Scientist: The target is the plasmid maintenance system killer protein from Posidoniimonas corsicana: MEVRHVDSDLEDAERNPEYRGALDRKRLRDFRKVMNVLRQVSNETELLRFRSLNYERLKGKRKHEHSVRTNKQWRLIFEIEKRGGPNNNVLVIKGIEDYH

The starting binder is a nanobody, numbered sequentially: EVQLVESGGGLVQAGDSLRLSCTASGRTSSIFAVAWFRQAPGKEREFVSVIVTVNRKTDYADSVRGRFSISADSAKNTVYLQMNSLKPEDTAVYYCAVKHRISYYGLGDEDDYSHWGQGTQVTVSS

Co-folded model of the target and the binder:
Amino acid sequence: MEVRHVDSDLEDAERNPEYRGALDRKRLRDFRKVMNVLRQVSNETELLRFRSLNYERLKGKRKHEHSVRTNKQWRLIFEIEKRGGPNNNVLVIKGIEDYH
Amino acid sequence: EVQLVESGGGLVQAGDSLRLSCTASGRTSSIFAVAWFRQAPGKEREFVSVIVTVNRKTDYADSVRGRFSISADSAKNTVYLQMNSLKPEDTAVYYCAVKHRISYYGLGDEDDYSHWGQGTQVTVSS
């Protein structure tokens, strides 16, 4: 899918091999693996095939937010911008948070 | 599971200084940023200042820049707001809040903050 970053540190984390920022080495590795999957799928419903990602839509006031696990503790939060078809949506990367 | 306790509020005169403290307890290891917000009577809560834990990067609302200073003592799990040259318009309840989401986007957005203290009153008389 197409990806848009709202946070320049996470954009740098995905794209810059010399990254030095908020993510430590382990979280960076896990983040990049998940970003590779997000860029390869055609739409968000394909994320359900990756059981380790535990793709879900958040509830209540956060129902516009979606999450995938980067590991047991951390989750990547994104929003979806609709662009006129299920394969044209854009993932807007919001951040990484502790799910507990 | 994180608890925040603010202290240091009070009644002072215009031009005085105060230092607020915010002490975190519980699960503090996943905190990305700590911020101060304030709410004057009849007004919306507004951003005051933030410190990012990993690199100590700070930011301020324009209304307090140059007068207020945020700092952290990680050994005590405490964040301080030094408020100098206080004005009557600084009168508010000051809240400490923590952000767990690792993102520099929305550092001044109260909706990105997951846990809040009870607040401490600051009153600046003319």

All structures and outcomes here are computed predictions, with no binding measured.

With F32Y, V54K and K99S, how does the binder compare with the starting design?

Colleague: It is predicted to bind far worse. Its Phe32 only grazed target Ala22, while Val54 and Lys99 had no steady contact. The mutant has no reliable pose, and those sparse contacts don't explain why.

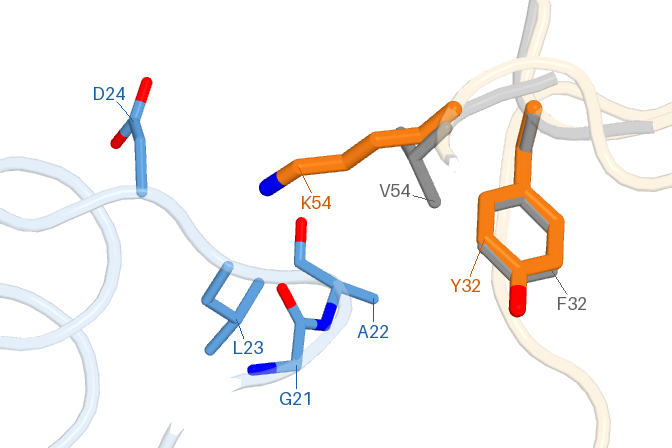
V54K and F32Y overlaid on the earlier pose near target Ala22 and Leu23, with old side chains gray, new ones orange and target residues blue. These views use one predicted model apiece and draw its polar contacts as dashes; the text goes by what most predictions agree on, which may be fewer bonds.

Scientist: Do I102W and S103N make the binder less effective?

Colleague: Yes, in the prediction. In CDR3, Ile102 packed against target Leu23, Trp74 and Ile96, and Ser103 hydrogen-bonded to the target's Lys94 backbone. No dependable pose remains. Tryptophan may be too bulky for that hydrophobic patch, though neither mutation is isolated.

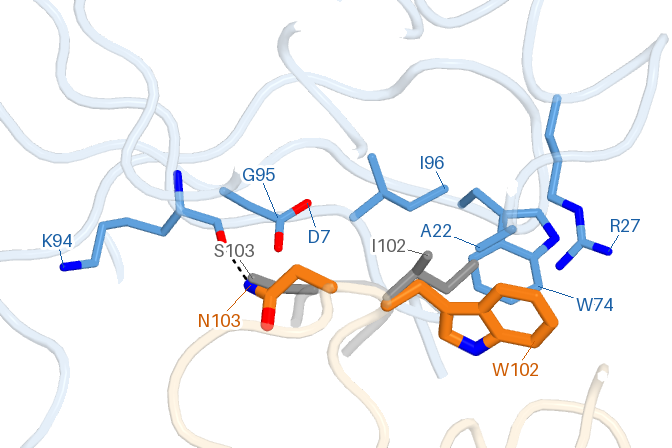
I102W and S103N near target Trp74, Lys94 and Ile96.

Scientist: How do R27G, Y104D and Y105Q alter recognition?

Colleague: Predicted recognition worsens greatly, leaving the pose uncertain. Binder Arg27 barely reached target Asp98, but the tyrosines covered target Val6, Asp7 and Asp9. An aspartate beside those acids may be repelled.

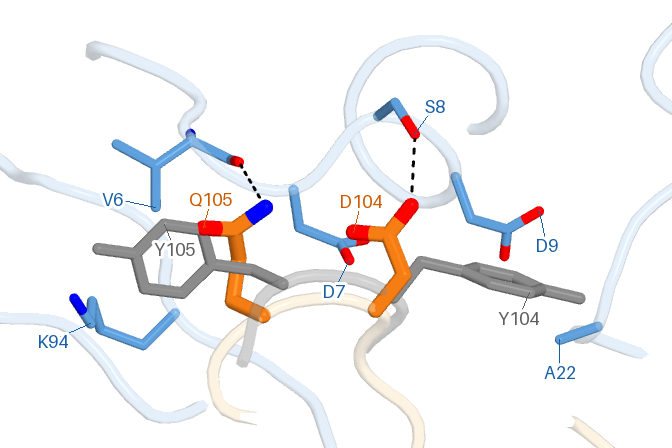
Y104D and Y105Q near target Val6, Asp7 and Asp9.

Scientist: How does the I102T and Y104L mutant compare?

Colleague: It is expected to bind far worse, and cannot be placed confidently. Threonine brings a polar group to Ile102's hydrophobic site, and leucine removes the ring lying against target Asp7 and Asp9. Either could matter.

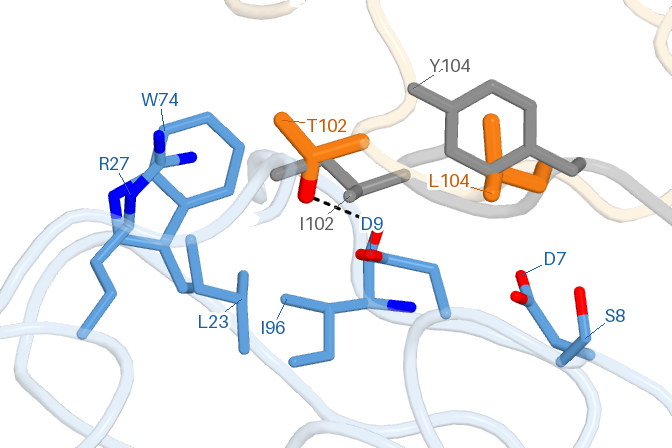
I102T and Y104L near target Asp7, Asp9, Leu23 and Trp74.

Scientist: Does H100G make the binder less effective?

Colleague: No, it is predicted to be more effective, and becomes the parent sequence. Both histidine and glycine barely reach target Trp74, Ile96 and Glu97, and binder Ser30 loses its packing on Trp74. The contacts don't explain the gain; perhaps glycine lets CDR3 settle more easily.

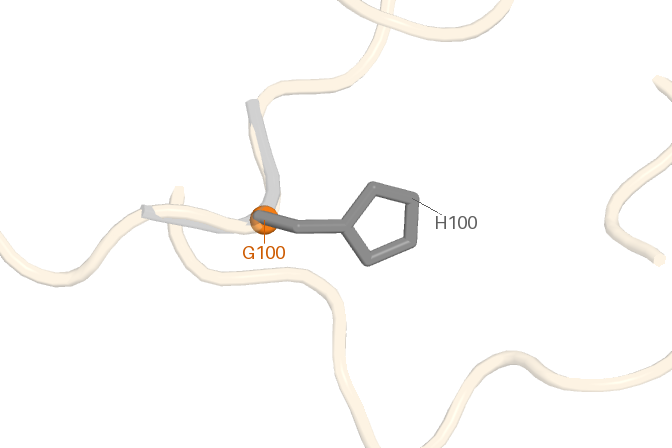
H100G, with no target residue close enough to draw.

Scientist: What do S103N and Y105V do to recognition?

Colleague: Modelled recognition improves, and both carry forward. Asn103 keeps the hydrogen bond to the target's Lys94 backbone and adds packing on its Asp7. Val105 also packs on Asp7, replacing tyrosine's backbone bond there and its contact with target Val6. Binder Arg27 gains packing on target Asp98, while Ser30 loses a hydrogen bond to Asp98 and Tyr104 its packing on Asp7. Asparagine's success here suggests tryptophan was the earlier problem.

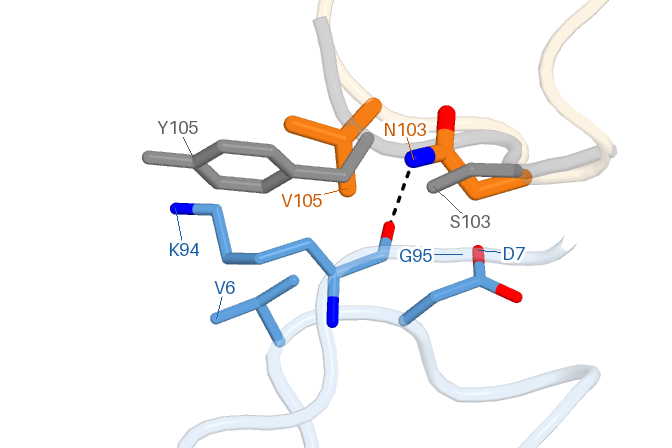
S103N and Y105V near target Val6, Asp7 and Lys94.

Scientist: How does S29M with R101G compare with the parent sequence?

Colleague: Predicted binding is far worse, with no trustworthy pose. Binder Ser29 only brushed target Gln73 and Trp74. Arg101, however, formed salt bridges with target Glu65 and Glu97 and packed on Ile77, Lys94 and Gly95. Losing that side chain is the likelier cause.

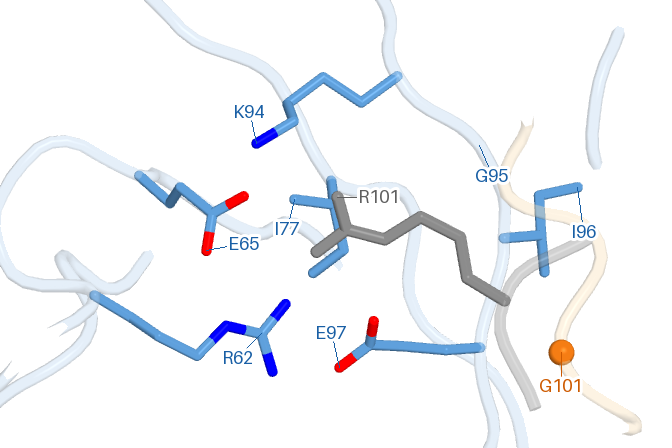
R101G near target Glu65, Ile77 and Glu97.

Scientist: Do S29N, T53L and I102T make the binder less effective?

Colleague: Yes, far less in the model, and the pose is unresolved. Binder Ser29 was peripheral and Thr53 made no steady contact, so suspicion falls on putting a polar threonine against target Leu23, Trp74 and Ile96.

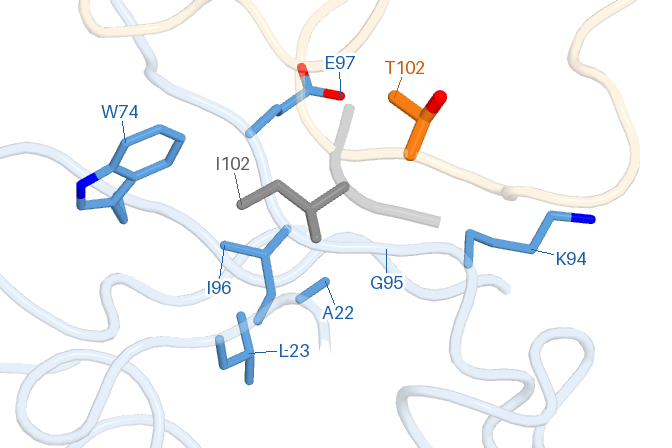
I102T overlaid on the earlier pose near target Leu23, Trp74 and Ile96.

Scientist: How do S30G, F32N and I102V affect recognition?

Colleague: It is predicted to worsen sharply, without a credible pose. In CDR1, Ser30 packed on target Asp98 and Phe32 grazed Ala22. Valine may underfill Ile102's site, but the CDR1 mutations could equally be responsible.

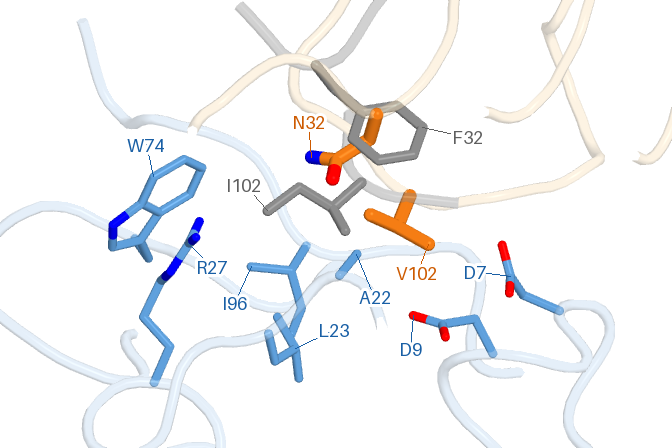
I102V and F32N near target Ala22, Leu23 and Trp74.

Scientist: How does the binder compare after S29N, T53L and D112E?

Colleague: It is predicted to bind better, giving a new parent sequence. Asn29 skims target Gln73 and Trp74 as serine did, and binder positions 53 and 112 still lack steady contacts, so the gain is unexplained. It does cast further suspicion on I102T, which previously accompanied S29N and T53L.

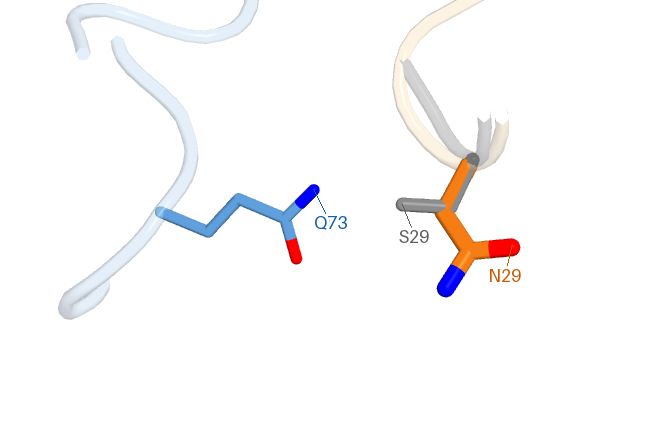
S29N beside target Gln73.

Scientist: Do R101K and Y104L make it less effective?

Colleague: Yes, far less, by prediction. Lys101 keeps the salt bridge to target Glu65 but loses Glu97 and the packing on Ile77. Leu104 preserves tyrosine's contacts with target Asp7 and Asp9, and Ile102 gains one with target Arg27. Arginine's broader charged head may be needed to span both glutamates, though the leucine could also contribute.

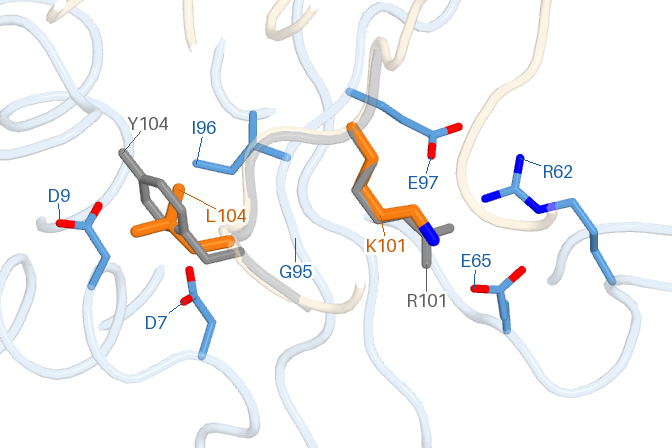
R101K and Y104L near target Asp9, Glu65 and Glu97.

Scientist: How do R101K and N103H change recognition?

Colleague: Computed recognition is far worse, with no reliable pose. Lysine again replaces the bridging arginine, and histidine may fit poorly where Asn103 sat between target Asp7 and Lys94.

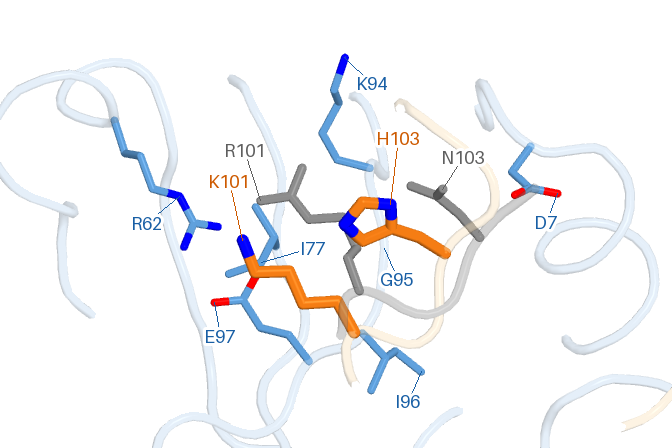
R101K and N103H near target Asp7, Lys94 and Glu97.

Scientist: How does V54I with V105T compare?

Colleague: Predicted binding is far worse. In CDR2, Ile54 packs on target Ala22, which valine only grazed. Thr105 keeps target Asp7 but loses Val6, which the parent sequence's Val105 now touches. A hydroxyl may suit that nonpolar neighbour poorly, though V54I could share the blame.

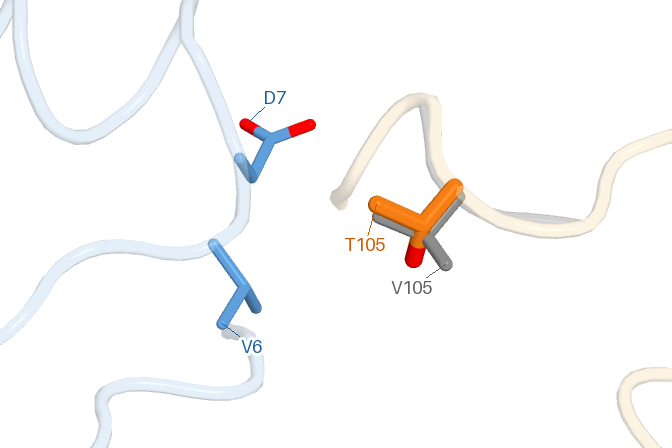
V105T beside target Val6 and Asp7.

Scientist: Do R27Y, S30A and F32L make the binder less effective?

Colleague: Yes, the model has it far less effective, and its placement is uncertain. In the parent sequence, binder Arg27 forms a salt bridge with target Asp98 and hydrogen-bonds to target His100, while Ser30 packs on Asp98 and Phe32 on Ala22. Tyrosine cannot supply that charge, one plausible cause among three.

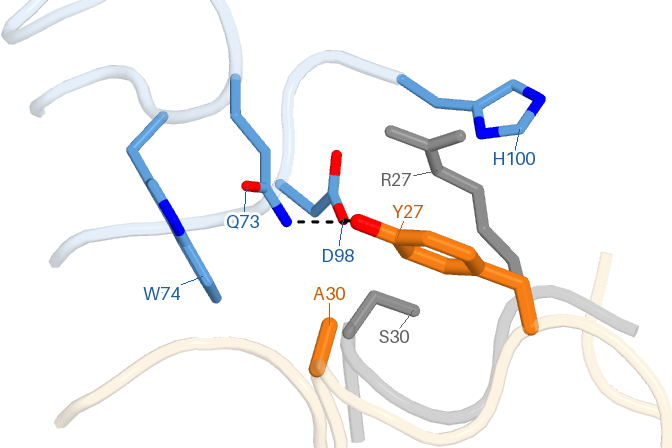
R27Y and S30A near target Asp98 and His100.

Scientist: How do R101Y and N103W alter recognition?

Colleague: It is expected to worsen greatly, and no convincing pose emerges. Tyrosine cannot form salt bridges with target Glu65 and Glu97, and tryptophan may crowd target Asp7 and Lys94.

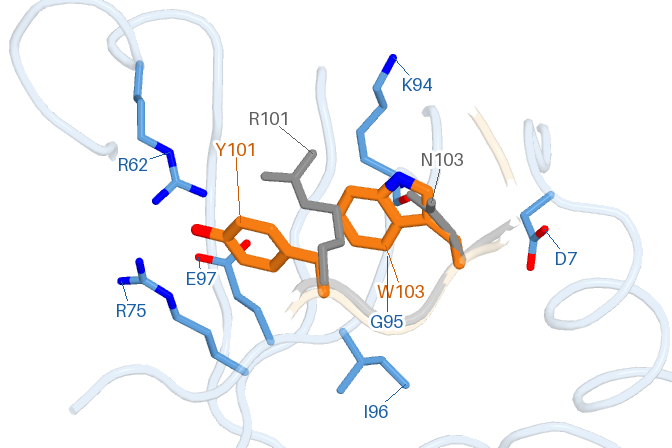
R101Y and N103W overlaid on the earlier pose near target Asp7, Lys94 and Glu97.

Scientist: After N55D, how does the binder compare?

Colleague: It is predicted to bind better, and becomes the parent sequence. Neither residue at this CDR2 position contacts the target steadily, but binder Tyr104 gains packing on target Ala22. The benefit may be indirect, through a small shift in the loops.

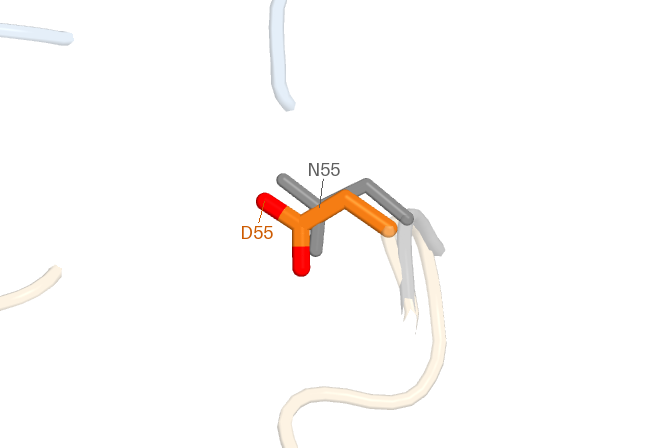
N55D, with no target residue close enough to draw.

Scientist: Do R101K and Y104A make it less effective?

Colleague: Yes, far less in the prediction, with no settled pose. Besides replacing the arginine, this removes the ring packed against target Asp9 and Ala22. Their separate costs are unknown.

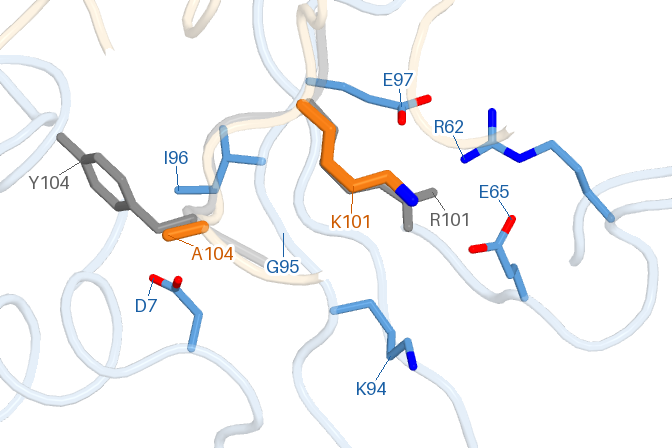
R101K and Y104A near target Asp7, Glu65 and Glu97.

Scientist: What does G100D do to recognition?

Colleague: Modelled recognition worsens greatly. Asp100 still grazes target Ile96 and Glu97, losing only a faint touch on Trp74. Its charge may be unwelcome near Glu97, and since glycine also beat histidine, this position may favor having no side chain.

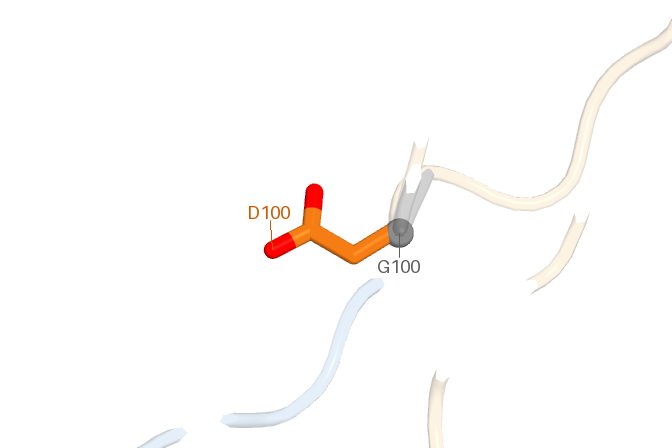
G100D, with no target residue close enough to draw.

Scientist: How does V105S compare with the parent sequence?

Colleague: It is predicted to bind worse. Val105 packed on target Val6 and Asp7, whereas serine barely reaches Asp7, and Tyr104 loses target Ala22. As the threonine mutant hinted, nonpolar bulk seems useful here.

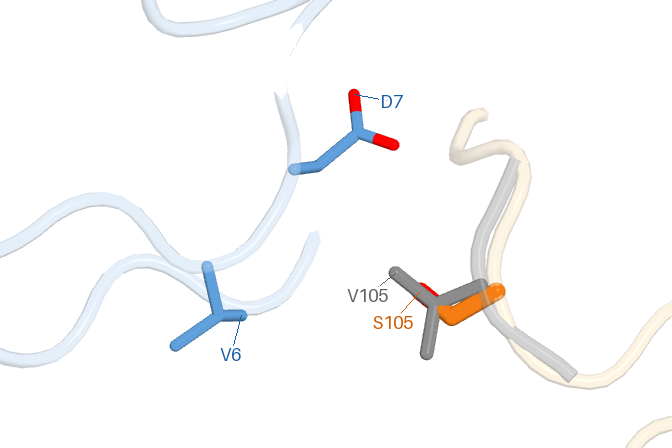
V105S beside target Val6 and Asp7.

Scientist: Which design is best overall?

Colleague: The one carrying S29N, T53L, N55D, H100G, S103N, Y105V and D112E. It has a confidently modelled interface and is predicted to bind far better than the start.

Its sequence is: EVQLVESGGGLVQAGDSLRLSCTASGRTNSIFAVAWFRQAPGKEREFVSVIVLVDRKTDYADSVRGRFSISADSAKNTVYLQMNSLKPEDTAVYYCAVKGRINYVGLGDEDEYSHWGQGTQVTVSS

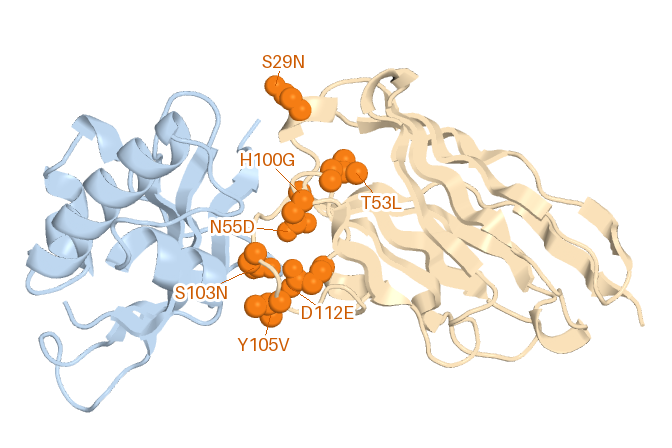
The final complex, with the target pale blue, the binder pale orange and changed side chains as orange spheres.

Scientist: What does this target want from a binder?

Colleague: The predictions favor an interface carried by CDR3. Arg101 bridges target Glu65 and Glu97, despite the like charge of target Arg62 nearby. Ile102 covers the target's Leu23, Trp74 and Ile96, pairing backbone to backbone with Ile96. Asn103 bonds to the target's Lys94 backbone, Tyr104 lies against its Asp9 and Ala22 with a backbone bond to Asp7, and nonpolar Val105 meets its Val6 and Asp7. Glycine is preferred at binder position 100, and in CDR1, Arg27 offers a positive charge to target Asp98.

The predictions disfavor aspartate at binder position 100 and small polar residues at 105. Every mutant replacing Arg101, Ile102 or Tyr104, or putting a ring at 103, also fares worse, though always with other mutations present, so those preferences are inferred.